A tryptophan sits in a short helical stretch of the ImmA/IrrE family metallo-endopeptidase from Leucobacter, close to a loop bearing a leucine and a phenylalanine. This patch is the target site for a helical minibinder of 93 residues. All structures and binding effects described here are calculated, not measured.

Target sequence: MKRLIEYAATIGVTYELSDDLSPHHPGSYSDSRRHIKILDGMTDTKTVCAFAHELGHATLAHRNSLFDWINDRQERAADEWAAAFLIDLDEYGLAESKYGLRTDWIAQELGVLERLVTAFERSLHRFGDCVYINPRMGAGQYAARIPIAV

Starting binder: MTLEEVKEKIKNMSIEEADKFLLKNHVEPLIEKMLKEGEGSLEKFPEEKNFLEEVMEYYFKVLFGYSEEEAKDYLSDFDSFLLRKFKKKKAKL

This is the structural model for those sequences.
């Protein structure tokens, strides 16, 4: 949580807890206001993951569109950004070696929502018995290399 | 309208304004043409689809500030979007 708040400040994004959201839509980001709302009263894990997701929208400068496929891609990219921010690569590798394909158990071990473990795994680039995380916002770079238990 | 005339018109619009303009003047007319001709295949409308893809690439680069690579990545789903919109409109007839 502290890392996310510090990051938000570096990119000039404000946030508030709000009761006018729902558990189905626990966060929102307004690019015109540079402002995030997060549903009040959630667990720490849900709050952190929702905030990271909205910071993904802010970092990637997402704006709503009437074209549904654009919004759908933006949602996936925000989850991938949040996963990259919250999930430590070495800790993921250890959890994956313990639990294999059990993303729910990996999520519990890492203290994140399962949706973000799935998003993290979508960014993996398999090469032999290792995986690489593809770079965000650019080609030709990878974040890290991890061995896999498969 | 020519490709350059559409680009000139949308470059100063908000995303909401551009979305409404493009849906009304280019996307919906293509869907209506697909309905009129009884076809669910974009292969019958290659010039119209190519025109729209070039407009949408410009839209992503100029209104969203995306790179050419990112714009083309988003456009990889454009056919699916058009076909879903066609099917939704056909079901209402």
């Amino acid at each position: 949580m502290k890392r996310l708040i510090e990051y938000a400040a570096t990119i000039g994004v404000t946030y508030e807890l709000s009761d006018d959201l729902s558990p189905h839509h626990p966060g929102s980001y307004s690019d015109s206001r540079r402002h995030i709302k997060i549903l009040d009263g959630m667990t720490d894990t849900k709050t952190v993951c929702a905030f990271a997701h909205e910071l993904g929208h802010a970092t990637l400068a997402h704006r709503n569109s009437l074209f549904d496929w654009i919004n759908d891609r933006q949602e996936r990219a925000a989850d991938e950004w949040a996963a990259a921010f919250l999930i430590d690569l070495d800790e993921y590798g250890l959890a994956e070696s313990k639990y294999g394909l059990r993303t729910d158990w990996i999520a519990q071990e890492l203290g994140v929502l399962e949706r973000l473990v799935t998003a993290f795994e979508r960014s993996l680039h398999r090469f032999g018995d290792c995986v690489y995380i593809n770079p965000r916002m650019g080609a030709g770079q990878y974040a890290a290399r991890i061995p896999i238990a498969v | 309208m020519t490709l350059e005339e559409v680009k000139e018109k949308i470059k100063n619009m908000s995303i909401e304004e551009a979305d409404k303009f493009l849906l009304k003047n280019h996307v919906e007319p293509l869907i209506e043409k697909m309905l009129k001709e009884g076809e669910g295949s974009l292969e019958k409308f290659p010039e119209e689809k190519n025109f729209l893809e070039e407009v949408m690439e410009y839209y992503f680069k100029v209104l969203f500030g995306y790179s050419e690579e990112e714009a083309k990545d988003y456009l990889s789903d454009f056919d699916s979007f058009l076909l879903r919109k066609f099917k939704k409109k056909k079901a209402k007839l």

At the start, the binder's helix 2 lies along target Ser65, Leu66 and Phe67. Helix 3 reaches from target Arg63 to Trp69 and Ile70, while helix 4 meets the same tryptophan and forms salt bridges with charged target residues, including Arg73. Every change is made to the binder, and each candidate is compared with the baseline, the best design so far.

## Candidate 1: positions 70 and 81

What happens when helix 4 takes Glu70Arg and Phe81Tyr? Computed binding goes up. Glu70 has no lasting contact with the target, whereas the longer arginine donates a hydrogen bond to the backbone of target Leu60. Tyr81 keeps the phenylalanine's contacts with target Phe67, Asp68 and Trp69, although binder Tyr74 leaves target Ile70. The new bond may help, but neither change is tested alone. Both enter the baseline.

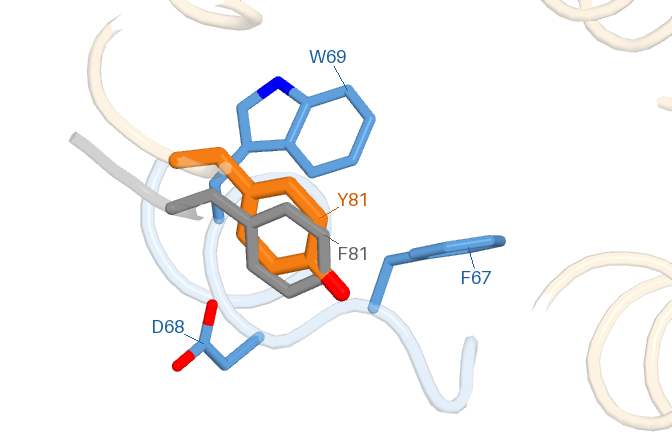
Phe81Tyr beside target Phe67, Asp68 and Trp69, with the old side chain gray, the new one orange and target residues blue. These views use one predicted model apiece and draw its polar contacts as dashes; a bond that most other predictions lack is treated as absent in the text.

## Candidate 2: helices 3 and 4

How do Phe60Leu, Leu63Ile, Asp73Glu and Tyr81His fare together? The calculation strongly disfavors them. Leu60 in the binder keeps target Ile70 but loses Trp69, and His81 keeps target Trp69 but loses Phe67 and Asp68. Ile63 preserves the backbone hydrogen bond to target Arg63, and Glu73 the salt bridge to target Arg73. The smaller side chains at 60 and 81 probably cover the hydrophobic patch less well, despite new polar contacts elsewhere.

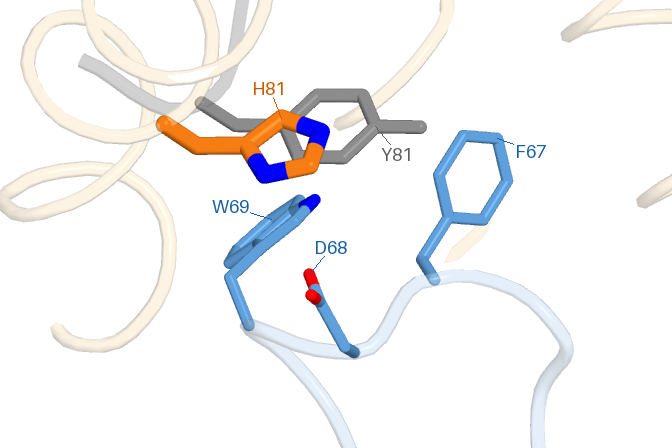
Tyr81His with target Phe67, Asp68 and Trp69.

## Candidate 3: positions 22, 63, 77 and 78

Where do Leu22Tyr, Leu63Asn, Asp77Tyr and Phe78Leu leave the design? It ranks much lower, with no reliable placement on the target. In the baseline, Asp77 pairs with target Arg73 and Phe78 rests against target Trp69. Removing that charge and that ring could matter, but the new contacts are unknown.

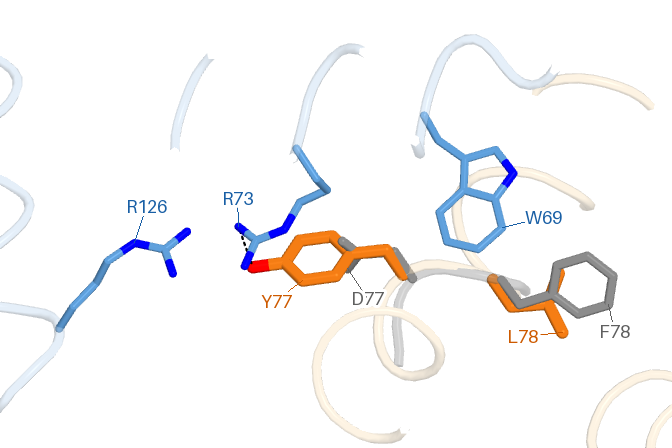
Asp77Tyr and Phe78Leu with target Trp69, Arg73 and Arg126.

## Candidate 4: along helix 4

What follows from Tyr74Arg, Asp77Gly, Phe78Ile and Arg84Pro? Computed binding drops sharply, and the complex is too uncertain to interpret. The original residues engage target Asp68, Trp69 and Arg73. Glycine and proline both tend to destabilize helices, and an arginine at 74 may be repelled by target Arg73.

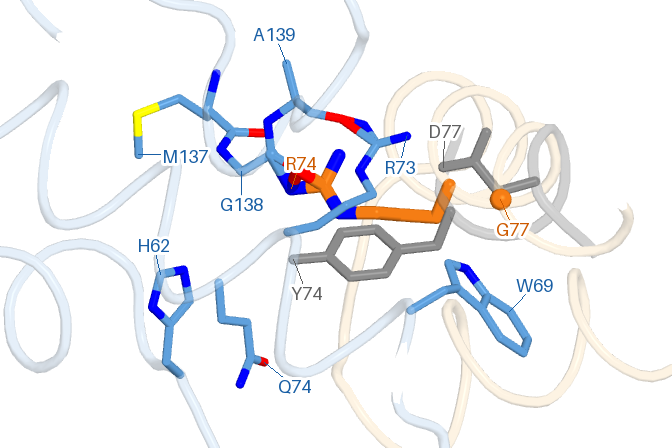
Tyr74Arg and Asp77Gly near target Trp69, Arg73 and Gln74.

## Candidate 5: positions 22 and 74

What do Leu22Ile in helix 2 and Tyr74Trp in helix 4 do? The ranking is essentially unchanged. Ile22 sits against target Phe67, which leucine only grazes. Trp74 gives up a backbone hydrogen bond to target Trp69 but spreads its larger ring over target Trp69, Ile70, Arg73 and Gln74. Meanwhile, binder Val27 and Tyr59 lose target Phe67, and Leu23 loses target Leu66, perhaps offsetting the gains. The baseline stays.

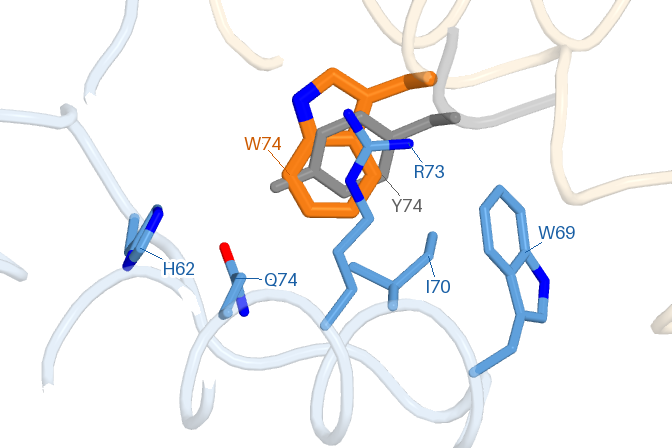
Tyr74Trp among target His62, Trp69, Ile70, Arg73 and Gln74.

## Candidate 6: positions 15, 19, 60 and 74

How does the design respond to Ile15Ala, Asp19Lys, Phe60Tyr and Tyr74His? It is heavily disfavored by the calculation, which finds no dependable binding arrangement. Asp19 normally hydrogen-bonds to target Ser65 and the backbone of Leu66, and lysine cannot accept such bonds. Alanine also shortens the side chain touching target Arg63. Either could contribute, as could the other changes.

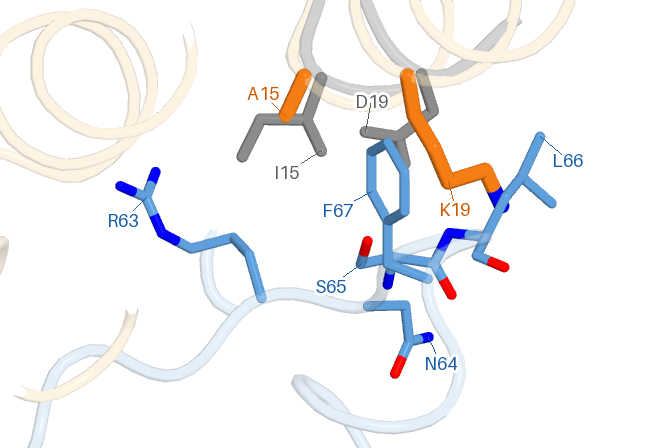
Asp19Lys and Ile15Ala, laid onto the earlier design's pose, beside target Arg63 through Phe67.

## Candidate 7: positions 16, 63, 74 and 84

What is the effect of Glu16Lys, Leu63Arg, Tyr74Gly and Arg84Trp? Computed binding falls steeply, and the binder's position is unresolved. Glycine removes the ring that lies against target Arg73, and tryptophan cannot replace Arg84's salt bridge to target Asp68. The new arginine may also put like charges together near target Arg63.

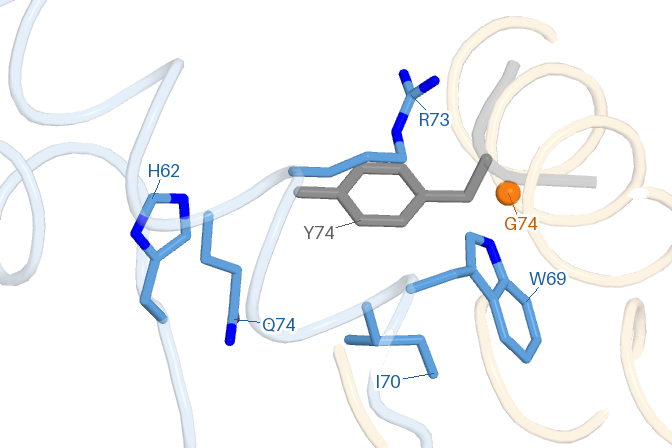
Tyr74Gly, laid onto the earlier design's pose, with target Trp69, Ile70, Arg73 and Gln74.

## Candidate 8: positions 23 and 74

What if Leu23Asp in helix 2 accompanies Tyr74Trp? Computed binding holds about level. Asp23 still touches target Phe67 but no longer Leu66, which binder Glu16 now meets. Trp74 again spans target Trp69, Ile70, Arg73 and Gln74, and binder Tyr66 bonds to the backbone of target Ala61. Against that, binder Val27 and Met56 leave target Phe67, and Tyr59 loses its bond to target Ser65. This apparent trade is not carried forward.

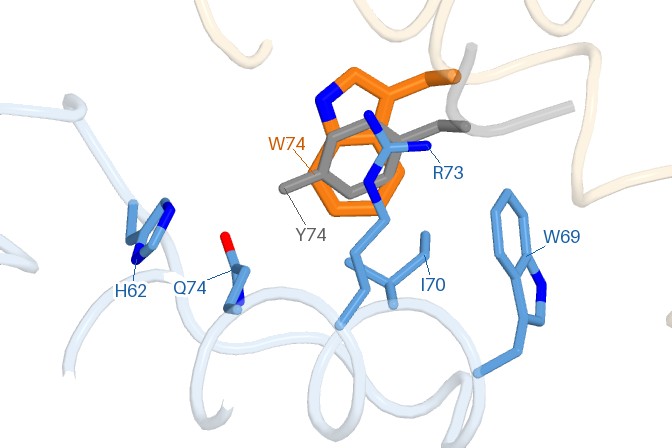
Tyr74Trp with target His62, Trp69, Ile70, Arg73 and Gln74.

## Candidate 9: helices 2 and 3

How do Ile15Pro, Asp19Gln, Phe60Met and Leu63Tyr compare with the baseline? They rank far lower. Pro15 loses target Arg63, and Tyr63 only brushes it, without the former backbone hydrogen bond. Gln19 keeps the bond to target Leu66, but both it and binder Tyr59 lack the usual bonds to target Ser65. Met60 still contacts target Trp69 and Ile70. A looser hold on the target loop is the likely explanation.

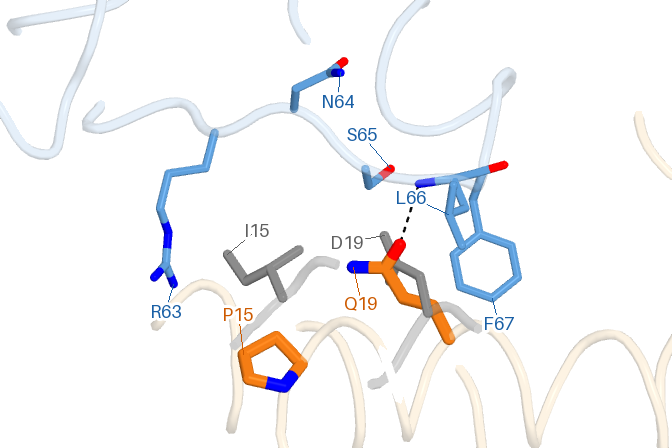
Asp19Gln and Ile15Pro beside target Arg63, Asn64, Ser65, Leu66 and Phe67.

## Candidate 10: positions 22 and 93

What comes of Leu22Ile with Leu93Gln at the binder's tail? The calculation shows no clear preference. Ile22 gains contact with target Phe67 as binder Val27 loses it, and neither residue at 93 engages the target steadily. One hydrophobic contact seems to replace another, and the baseline is kept.

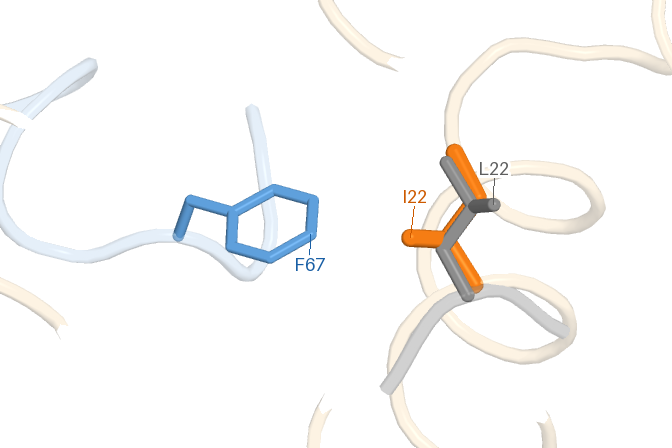
Leu22Ile next to target Phe67.

## Candidate 11: positions 35, 73, 74 and 78

Where does a design with Leu35Ile, Asp73Glu, Tyr74Trp and Phe78Leu land? Computed binding goes down. Position 35 stays off the interface, and Glu73 keeps the salt bridge to target Arg73. Trp74 covers target Ile70, Arg73 and Gln74, but neither it nor Leu78 holds target Trp69. Binder Tyr59 also loses target Ser65 and Phe67. Thinner aromatic cover of the target tryptophan may be part of the cost, even though binder Asp77 now touches it.

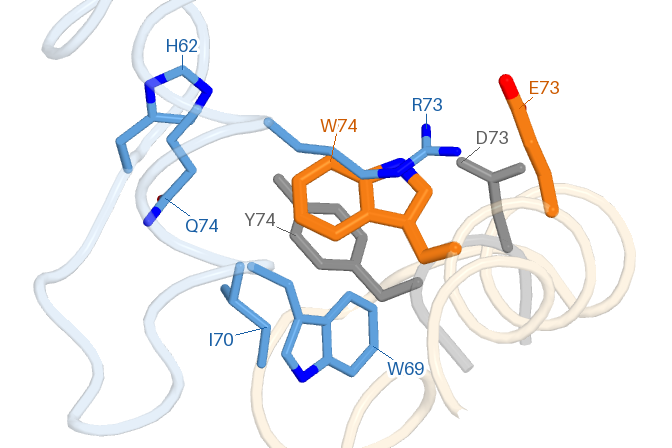
Tyr74Trp and Asp73Glu with target Trp69, Ile70, Arg73 and Gln74.

## Candidate 12: helix 2 and position 74

What do Leu22Ile, Leu23Asp, Leu30Phe and Tyr74Trp do in combination? The design ranks higher. Ile22 and Asp23 flank target Phe67 as binder Val27, Met56 and Tyr59 release it. Trp74 covers target Trp69, Ile70, Arg73 and Gln74. Binder Glu16 gains target Leu66, Tyr66 bonds to the backbone of target Ala61, and Asp73 adds a backbone hydrogen bond with target Arg73.

Much of this also appears in candidates 5 and 8, so the contacts do not fully explain the gain. Phe30 makes no lasting target contact and might act within the binder, but its effect is not isolated. All four changes join the baseline.

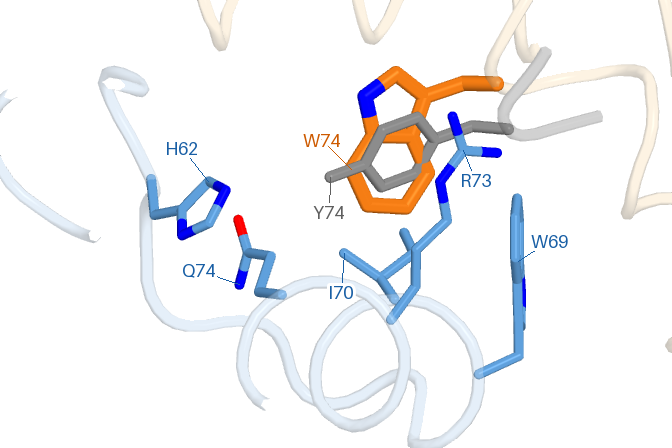
Tyr74Trp amid target His62, Trp69, Ile70, Arg73 and Gln74.

## Candidate 13: positions 22, 66, 77 and 78

How does the new baseline take Ile22Met, Tyr66Met, Asp77Lys and Phe78Tyr? Computed binding plunges, and no trustworthy complex emerges. Lys77 puts a positive charge where aspartate pairs with target Arg73, so repulsion is plausible. In the binder's loop, Met66 lacks the tyrosine hydroxyl that could bond to target Ala61.

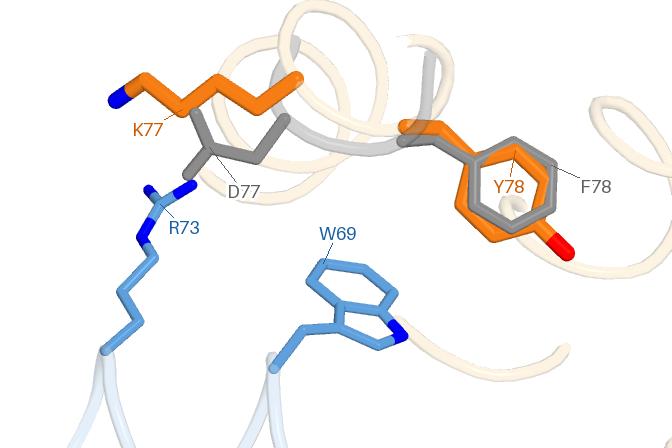
Asp77Lys and Phe78Tyr, laid onto the earlier design's pose, with target Trp69 and Arg73.

## Candidate 14: positions 23 and 81

What results from Asp23Trp and Tyr81Phe? The pair is disfavored by the calculation. Trp23 touches target Phe67 as aspartate does, and Phe81 adds target Phe67 to the tyrosine's contact with Trp69. Binder Lys85 gains a salt bridge to target Asp68, while Glu16 loses target Leu66. These mostly added contacts do not account for the decline.

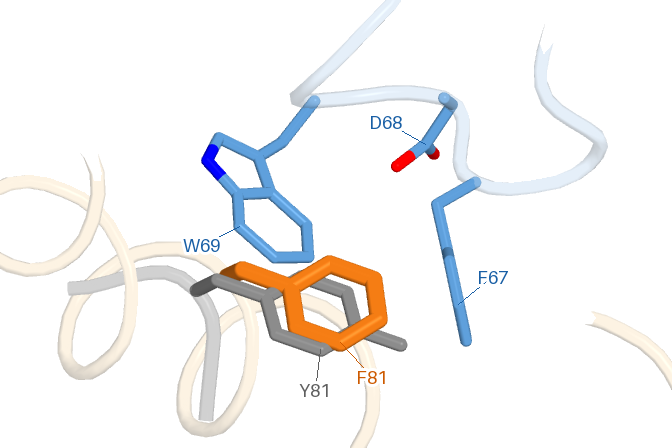
Tyr81Phe with target Phe67, Asp68 and Trp69.

## Candidate 15: positions 22, 64, 74 and 81

What happens with Ile22Leu, Phe64Asp, Trp74Leu and Tyr81Leu? The design ranks far lower and cannot be placed with confidence. It sheds the aromatic rings at 74 and 81, both against target Trp69, and the one at 64, against target Arg63. Smaller side chains probably leave these surfaces poorly covered.

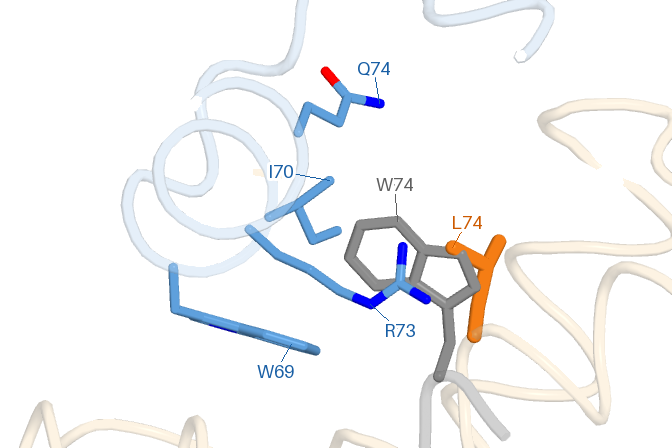
Trp74Leu with target Trp69, Ile70, Arg73 and Gln74.

## Candidate 16: positions 74 and 77

How do Trp74Tyr and Asp77Leu in helix 4 fare? Computed binding declines. Tyr74 keeps target Arg73 and Gln74 but loses Trp69 and Ile70. Leu77 touches target Trp69 and Arg73 but cannot form the salt bridge, and the hydrogen bonds of binder Tyr66 and Asp73 disappear. Both the smaller ring and the missing charge may contribute.

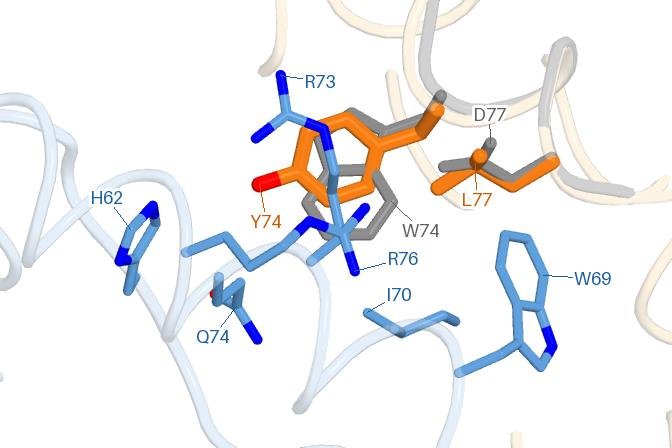
Trp74Tyr and Asp77Leu, with the old binder laid onto the new pose, near target Trp69, Ile70, Arg73 and Gln74.

## Candidate 17: positions 74 and 81

What if Trp74Tyr is paired with Tyr81Phe? This candidate ranks lower. Tyr74 retains only target Arg73, while Phe81 keeps target Trp69 and adds Phe67. The narrower reach at 74 is a plausible cause, but Tyr81Phe also appears in the disfavored candidate 14, so the two effects cannot be separated.

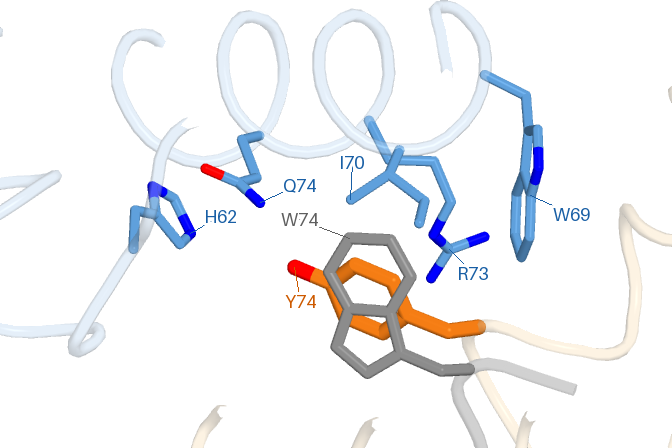
Trp74Tyr beside target His62, Trp69, Ile70, Arg73 and Gln74.

## Candidate 18: positions 15, 22, 59 and 60

What do Ile15Val, Ile22Ser, Tyr59Leu and Phe60Met bring? The calculation disfavors them by a wide margin and leaves the binding geometry uncertain. Leu59 cannot make the tyrosine's hydrogen bond to target Ser65, and Ser22 offers little hydrophobic surface to target Phe67. Met60 removes a ring from beside target Trp69 and Ile70. These losses may add up.

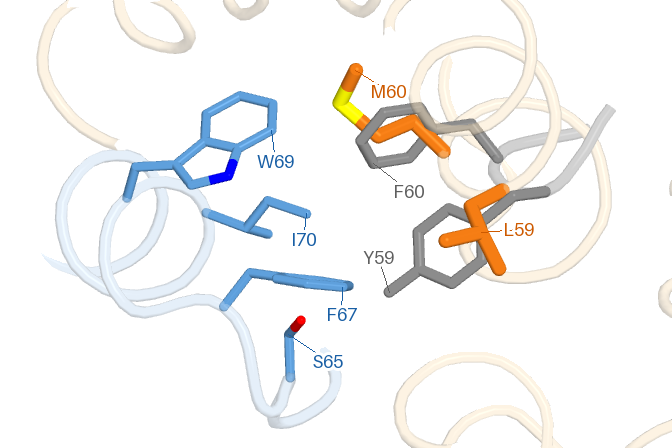
Phe60Met and Tyr59Leu with target Ser65, Phe67, Trp69 and Ile70.

## What the predictions favor

Candidate 12 is the best design, ranking far above the start with a confidently predicted interface. It carries Leu22Ile, Leu23Asp, Leu30Phe, Glu70Arg, Tyr74Trp and Phe81Tyr.

Final binder: MTLEEVKEKIKNMSIEEADKFIDKNHVEPFIEKMLKEGEGSLEKFPEEKNFLEEVMEYYFKVLFGYSEERAKDWLSDFDSYLLRKFKKKKAKL

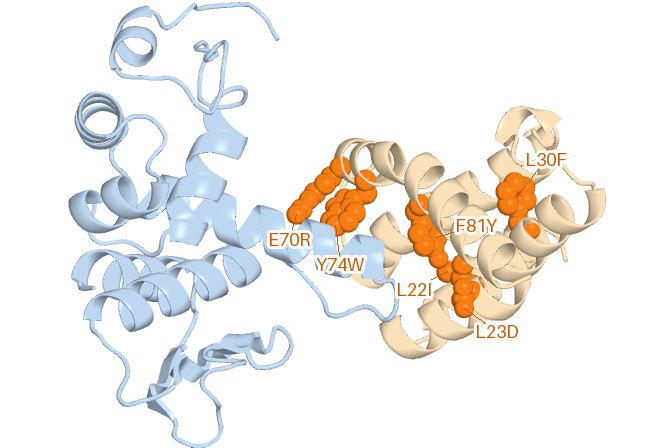
The whole final complex, with the target pale blue, the binder pale orange and side chains that differ from the start as orange spheres.

The predictions favor surrounding target Trp69 with aromatic side chains: binder Phe60, Trp74, Phe78 and Tyr81. Trp74 also reaches target Ile70, Arg73 and Gln74, though it comes with a gain only alongside the helix 2 changes. Target Arg73 is best served by acidic partners, binder Asp73 and Asp77.

Along the target loop, the favored design uses Asp19 and Tyr59 to hydrogen-bond with target Ser65, Ile22 and Asp23 to meet target Phe67, and Ile15 and Phe64 to lie against target Arg63. Binder Leu63 bonds through a backbone link to that same arginine, while Tyr66 and Arg70 bond to the backbone of target Ala61 and Leu60.

Since changes come in groups, the warnings concern patterns more than single residues. The predictions argue against shrinking the rings around target Trp69, removing the acid at binder position 77, giving up the hydrogen bonds to target Ser65, or placing glycine or proline in the interface helices.